The target, a PIN domain-containing protein from Alphaproteobacteria: MPCVLDASAVLCLLFSEKGADMVEARLGDASISVVNYTEVLSKLVDRGLDAEEAIRDLSDLDITVLPVGQEVAEEAARLRGLSKEAGLSLGDRFCLALARGLGVPAVTTDRAWKDIAKSAGIKVELVR

The starting design, an 82-residue minibinder: NEIVKEYEDLLRPYGLFRARDASGEEDMERALAEFRAQGGDEASEAVLRIRITVLRLLLKLLQARERREREREREREGRRER

Backbone model:
Amino acid sequence: MPCVLDASAVLCLLFSEKGADMVEARLGDASISVVNYTEVLSKLVDRGLDAEEAIRDLSDLDITVLPVGQEVAEEAARLRGLSKEAGLSLGDRFCLALARGLGVPAVTTDRAWKDIAKSAGIKVELVR
Amino acid sequence: NEIVKEYEDLLRPYGLFRARDASGEEDMERALAEFRAQGGDEASEAVLRIRITVLRLLLKLLQARERREREREREREGRRER
Repeated sequence: MPCVLDASAVLCLLFSEKGADMVEARLGDASISVVNYTEVLSKLVDRGLDAEEAIRDLSDLDITVLPVGQEVAEEAARLRGLSKEAGLSLGDRFCLALARGLGVPAVTTDRAWKDIAKSAGIKVELVR
Repeated sequence: NEIVKEYEDLLRPYGLFRARDASGEEDMERALAEFRAQGGDEASEAVLRIRITVLRLLLKLLQARERREREREREREGRRER
């Protein structure tokens, strides 16, 4: 089943946190928005990896990196009102907007997304 | 160290690899080729790729942490010399 991964889900796998097995099972059929992809790379660089190495390592995970266009950006903006109280970042809203546009679940470690999912009609899978 | 042991244990069936000396790309290609030569299927190969990637990345993060610790030690020594 196709899905869109949140940055937290990918980092959960990379850092071998609780739920990593669930994320591993979704790879091969998973996409990530370019915004969230940048967040993952940035976190790895913050932790001391060379950027080129981080890019190469992520390329081995078989995750499809998808661009985001104006329509997805507009949907992310529409989610601002629902997501502000829950503290979701701009990147979180891009992930949710992309998943909504593709008609597939968003996969995350953050329980706060479940409430947004109900209100916005977006499927969310919690891996923690 | 547990991460080093996990990486070496994962790769041992596919050849002898040393976690700190090997190129991650060469280790990956060699391990996958050996896995296929042993009759491994495509789905299991994909899982092996993921696990090698995760452990290799964790080793790199450990090395980066060790470099930061050595740098902090040098800074403390420099302050002592002032």

The binder's third helix lay across a largely helical site, where the target's greasy L13, L14, F15, L44, L49 and L61 were bordered by acidic E24, D57 and D60. All structures here were predicted, and every verdict on binding was computed from them rather than measured. Each candidate was built on the best design so far, called the template. Residues are the binder's unless assigned to the target.

The first candidate combined I50→W and L57→H. I50 had touched target E24 and L27, and L57 target L14, L44 and L49. Predicted recognition was far poorer than the template's. No reliable pose emerged; tryptophan may have been too bulky, or histidine too polar among leucines.

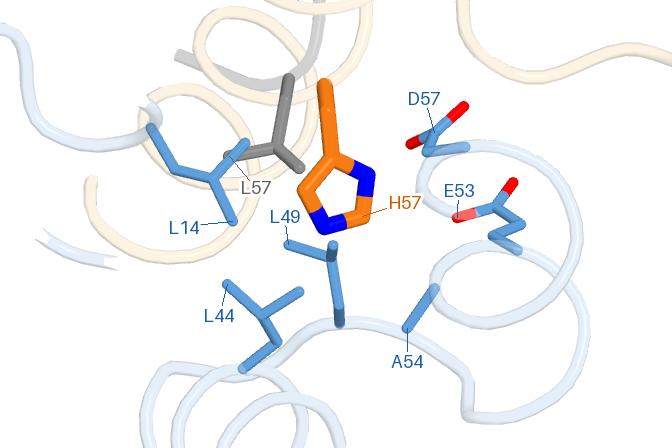
L57→H on the earlier pose near target L14, L44 and L49, with the old side chain gray, the new orange and target residues blue. Each close-up shows one of several predicted models, with close polar atoms joined by dashes; only those that persist from model to model count as bonds in the text.

Next came I50→M, T53→M and A64→D. I50 had lain against target E24 and L27, T53 against target D57, D60 and L61, and A64 against target G48. According to the prediction, the binder held on about as well, and the template stayed. The pose changed, bringing both methionines onto target F15 and D64 near the like-charged target E24.

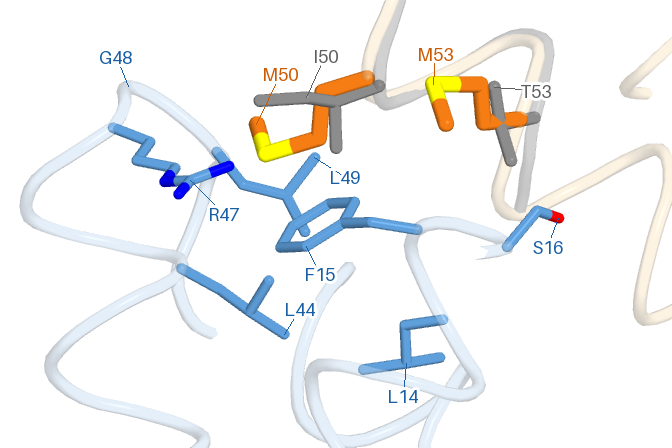
I50→M and T53→M in the new pose, near target F15, R47 and L49.

Another candidate carried E25→R, A46→R and L58→Q. E25, on the second helix, had touched target R56, L58 had touched target F15, and A46 had no steady partner. This variant seemed, in the model, to bind far more strongly, and it became the template. R25 and R46 formed salt bridges with target D60 and D62, respectively, while Q58 hydrogen-bonded to target S16 and the backbone of target L14. Matching the acidic rim probably helped, though no edit was tested alone.

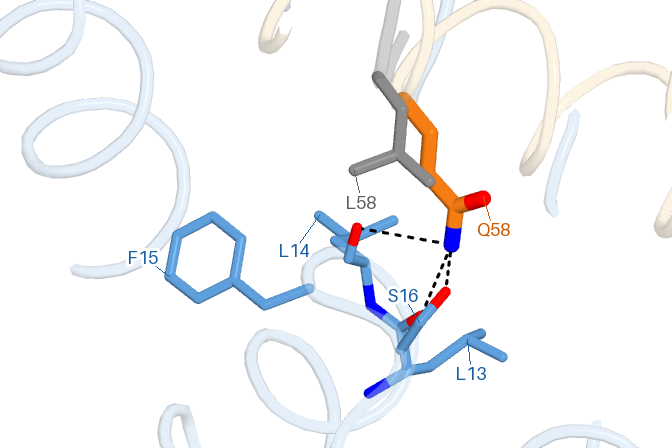
L58→Q beside target L14, F15 and S16.

R49→L and L61→K changed a residue grazing target D60 and one nestled against target F15, L44, R47 and L49. This form was predicted to grip less tightly. The binder settled differently, with L49 on target F15 and K61 paired with target D62, perhaps because a charge suited the greasy patch poorly.

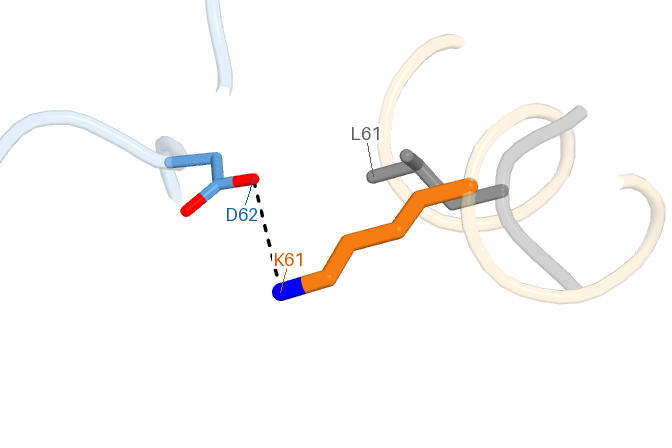
L61→K in the new pose, beside target D62.

L57→F, A64→G and R67→W followed. L57 now touched target D57, A64 rested on target G48, and R67 brushed that same glycine. Modelled recognition was poorer than the template's. F57 reached target L14, L44 and L49, but G64 and W67 found no lasting partner, and glycine may have loosened the helix.

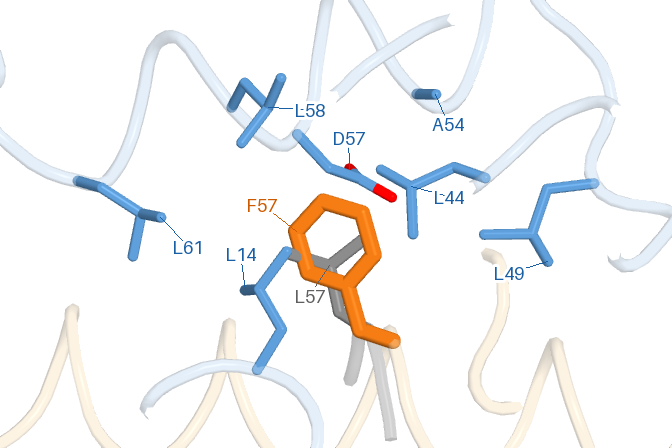
L57→F among target L14, L44 and L49.

R46→F, T53→P and L61→E altered the contacts with target D62, with target D60 and L61, and with the patch around target F15, respectively. The prediction made the binder far worse at holding on. It gave no trustworthy pose. A lost salt bridge, a mid-helix proline and an acid facing nonpolar residues were all plausible causes.

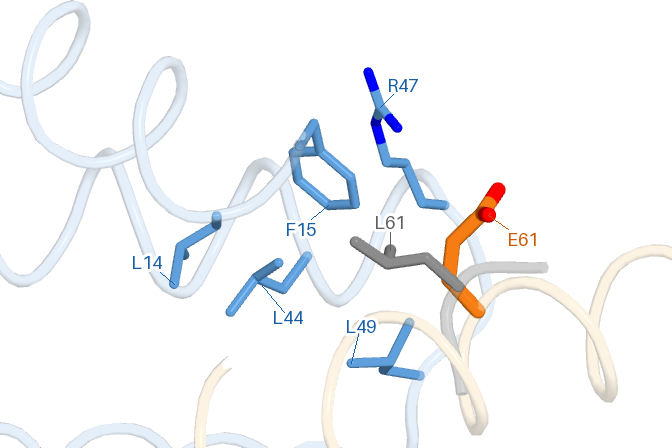
L61→E near target F15, L44 and L49.

R49→A was paired with L57→F, at positions grazing target D60 and touching target D57. The variant appeared to bind about as strongly in the model, so the template stood. A49 made no steady contact, and F57 again reached the target's leucines. Phenylalanine thus looked tolerable, suggesting that A64→G or R67→W had caused the earlier loss.

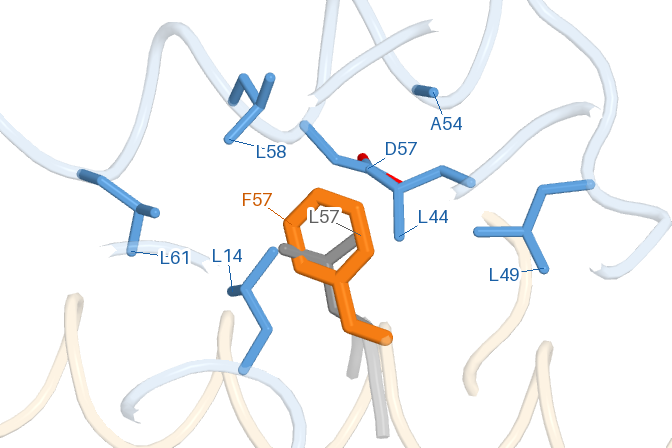
L57→F near target L14, L44, L49 and D57.

R25→S, V54→K and R68→G came together. R25 had bridged to target D60, V54 had touched target L13, and R68 had hydrogen-bonded to the backbone of target R47. The computed grip was looser. K54 still touched target L13, but S25 and G68 fell out of contact, so the lost polar links may have mattered.

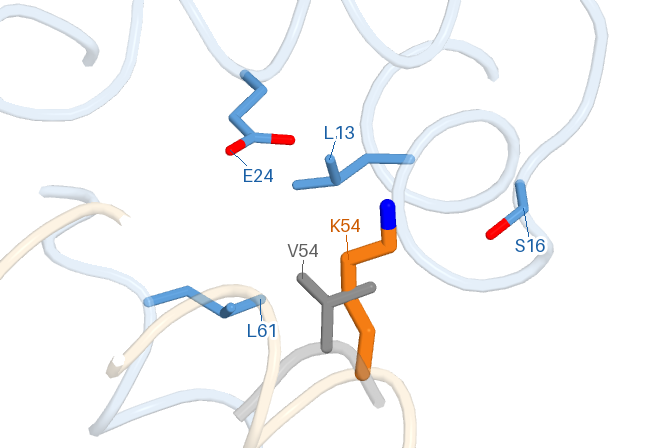
V54→K near target L13 and E24.

V54→G, L57→E and K60→Y replaced the residues on target L13, on target D57, and on target L49, E53 and D57, respectively. Recognition was predicted to be far poorer. No dependable pose was found. Removing the lysine's salt bridges while adding an acid near target D57 probably created a charge mismatch, and glycine offered nothing to pack.

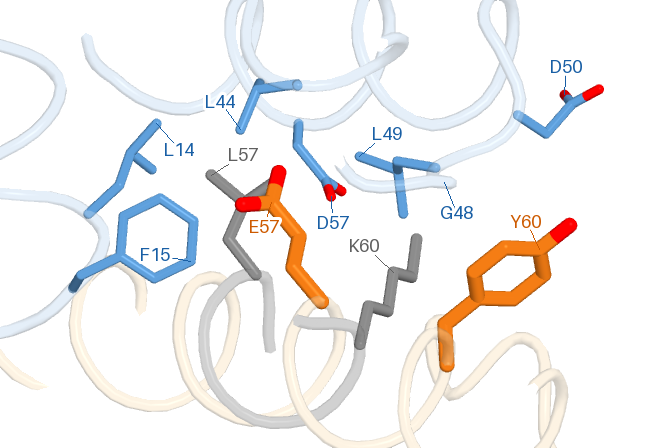
L57→E and K60→Y near target L14, L49 and D57.

The following candidate had V4→R, at a first-helix position with no steady contact, and I50→R, where isoleucine touched target L27 and L61. By prediction, it held the target better, and it became the template. R50 kept both contacts and added a salt bridge to target D62, plausibly because arginine has a greasy stem and a charged tip. R25 and R49 gained bridges to target D57 and D60, respectively, although Q58 lost its hydrogen bonds. R4 made no contact, but an indirect contribution remained possible.

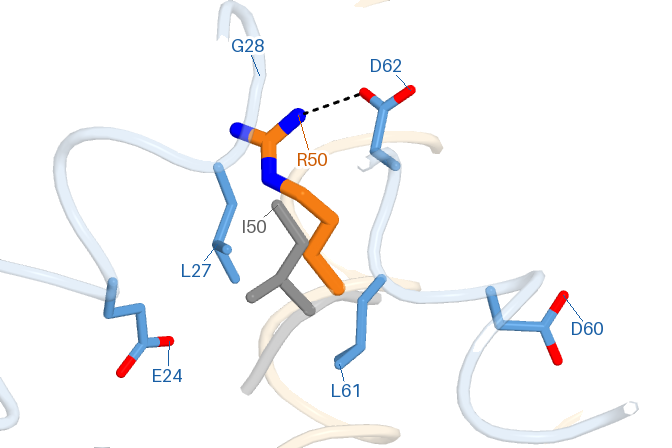
I50→R beside target L27, L61 and D62.

R46→D and T53→V changed a residue now only skimming target D62 and one lying on target D57, D60 and L61. Modelled binding seemed weaker than the template's. D46 had no partner, V53 lost target D57, and the newly gained bridges from R25 and R49 disappeared. An extra acid probably suited this rim badly.

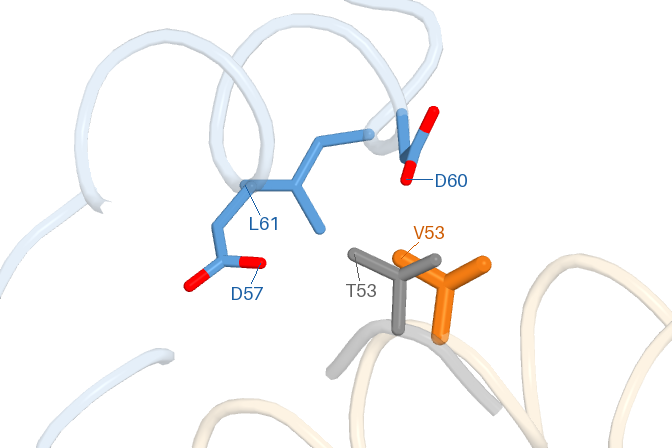
T53→V near target D57, D60 and L61.

T53→Y and V54→M enlarged the threonine on target D57, D60 and L61 and the valine on target L13 and E24. This form was expected to grip less tightly. M54 kept the valine's partners, but Y53 retained only target D60, and R49 lost its bridge. The space may have been too cramped.

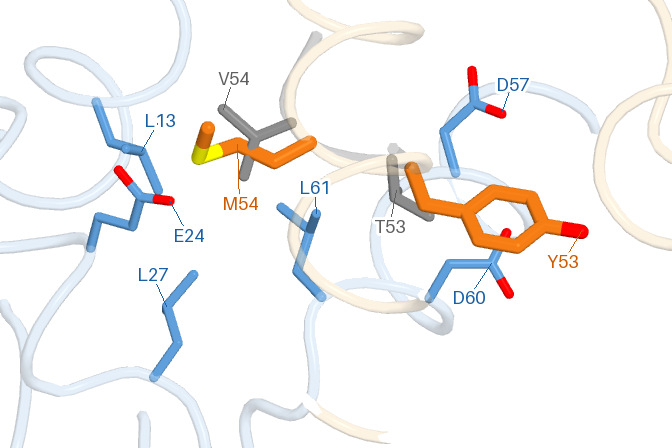
V54→M and T53→Y near target L13, E24, D60 and L61.

R46→L, R49→E and K60→P removed basic residues that had brushed target D62, bridged to target D60, and bridged to target E53 and D57, respectively. Computed recognition fell far below the template's. None of the replacements made steady contact. Both the loss of positive charge and proline's distortion of the helix probably hurt.

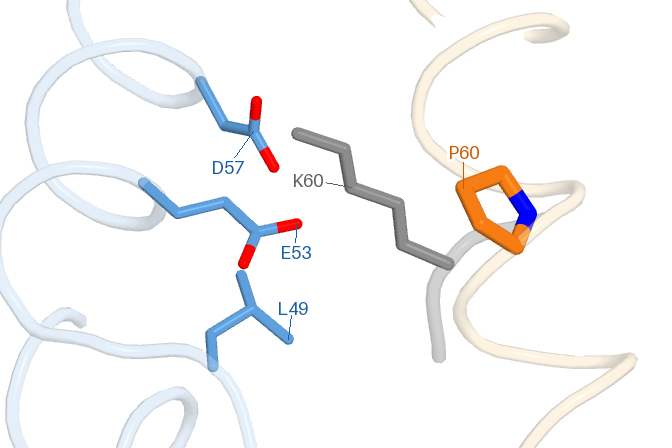
K60→P near target L49, E53 and D57.

Then came I3→Y, R25→Y and R49→Q. I3 had grazed target S16, R25 had engaged target R56, D57 and D60, and R49 had paired with target D60. According to the prediction, the hold was far worse. Y3 touched target A25, but Y25 and Q49 lost contact, again suggesting that the target's aspartates needed positive partners.

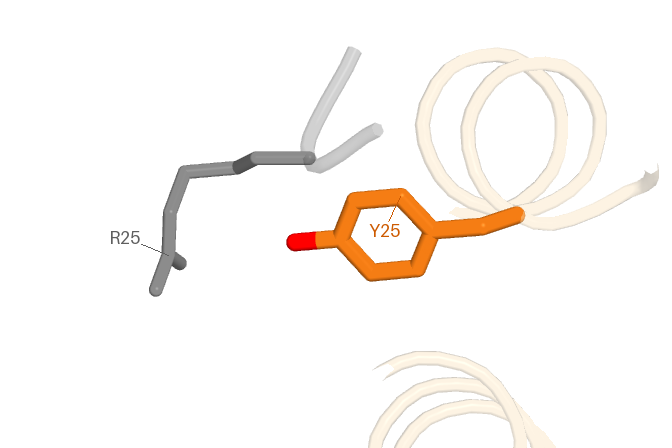
R25→Y in the new pose, with no target residue close enough to draw.

R51→Y and R56→S replaced arginines bridging to target E24 and D57, respectively. The variant seemed to bind less strongly in the model. Y51 only skimmed target E24, S56 touched nothing steadily, and R49's bridge also broke. Poorer charge pairing was the likely cost.

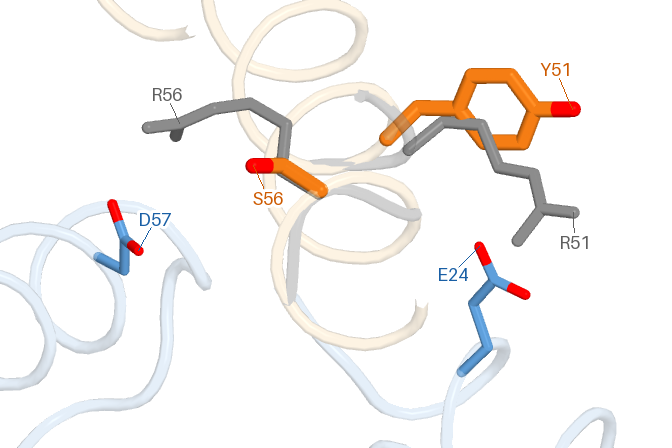
R51→Y and R56→S near target E24 and D57.

V54→R, L57→I and R68→K were tried together. V54 had touched target L13 and E24, L57 target L14, D57 and L61, and R68 the backbone of target R47. The predicted grip slackened. R54 gained bridges to target D21 and E24, but I57 lost target L61, K68 lost the hydrogen bond, and R25 let go of target D57. Added salt bridges apparently could not offset those losses.

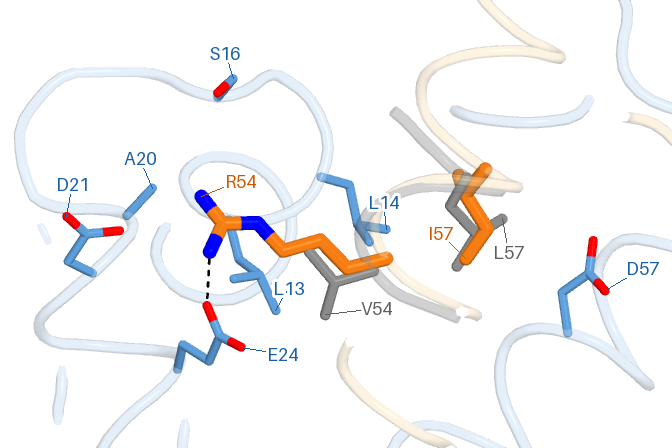
V54→R and L57→I near target L13, L14, D21 and E24.

A22→P, in a loop, and R30→E, on the second helix, changed residues with no steady target contact. Predicted recognition improved, and this candidate became the template. Neither new residue touched the target, and R51 lost its bridge to target E24, so the contacts did not explain the gain. Proline may have stiffened the loop.

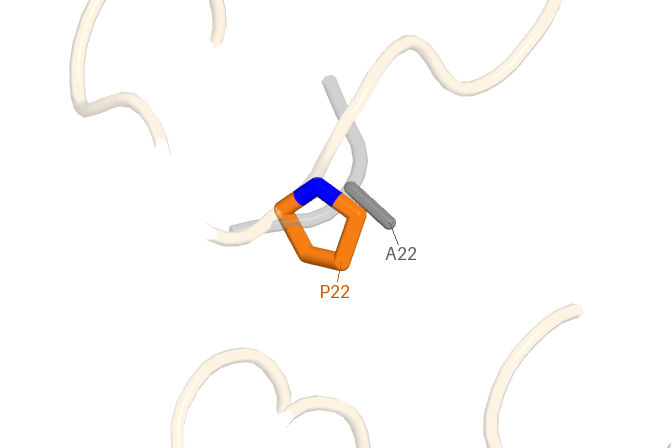
A22→P, with no target residue near enough to show.

R49→A, L57→E and Q58→M altered residues touching target D60, target L14, D57 and L61, and target L13, L14 and S16, respectively. The prediction made this binder far worse at holding the target. E57 sat beside the like-charged target D57, and M58 lacked the glutamine's hydrogen bond to the backbone of target L13. Repulsion was a likely culprit, since both L57→E candidates fared very poorly, though neither isolated it.

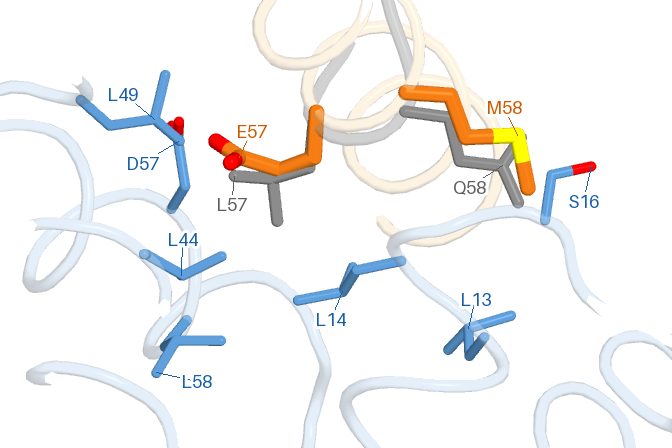
L57→E and Q58→M near target L13, L14, S16 and D57.

The best design overall carried V4→R, A22→P, E25→R, R30→E, A46→R, I50→R and L58→Q, and was predicted to bind far better than the start: NEIRKEYEDLLRPYGLFRARDPSGREDMEEALAEFRAQGGDEASERVLRRRITVLRLQLKLLQARERREREREREREGRRER

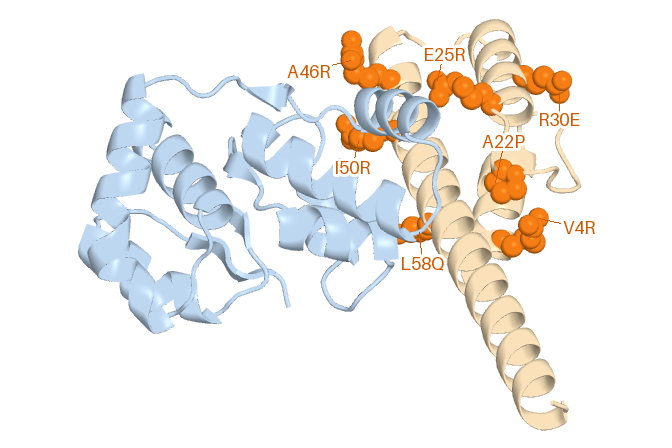
The final complex, with the target pale blue, the binder pale orange and side chains changed from the start as orange spheres.

For this target, the predictions favored a nonpolar core edged with positive charge. The core used leucine at 61 against target L14, F15, L44 and L49, leucine or possibly phenylalanine at 57, and compact T53 and V54. Around it, R25, R56 and K60 paired with the target's acidic E53, D57 and D60, supported by R46 and R49. Position 50 suited an arginine spanning target L27, L61 and D62, and position 58 a glutamine able to hydrogen-bond to the target's backbone. The predictions disfavored charges at 57 or 61, acids facing the acidic rim, tyrosine at 53, and proline or glycine within the binding helix, although every such edit was judged alongside others.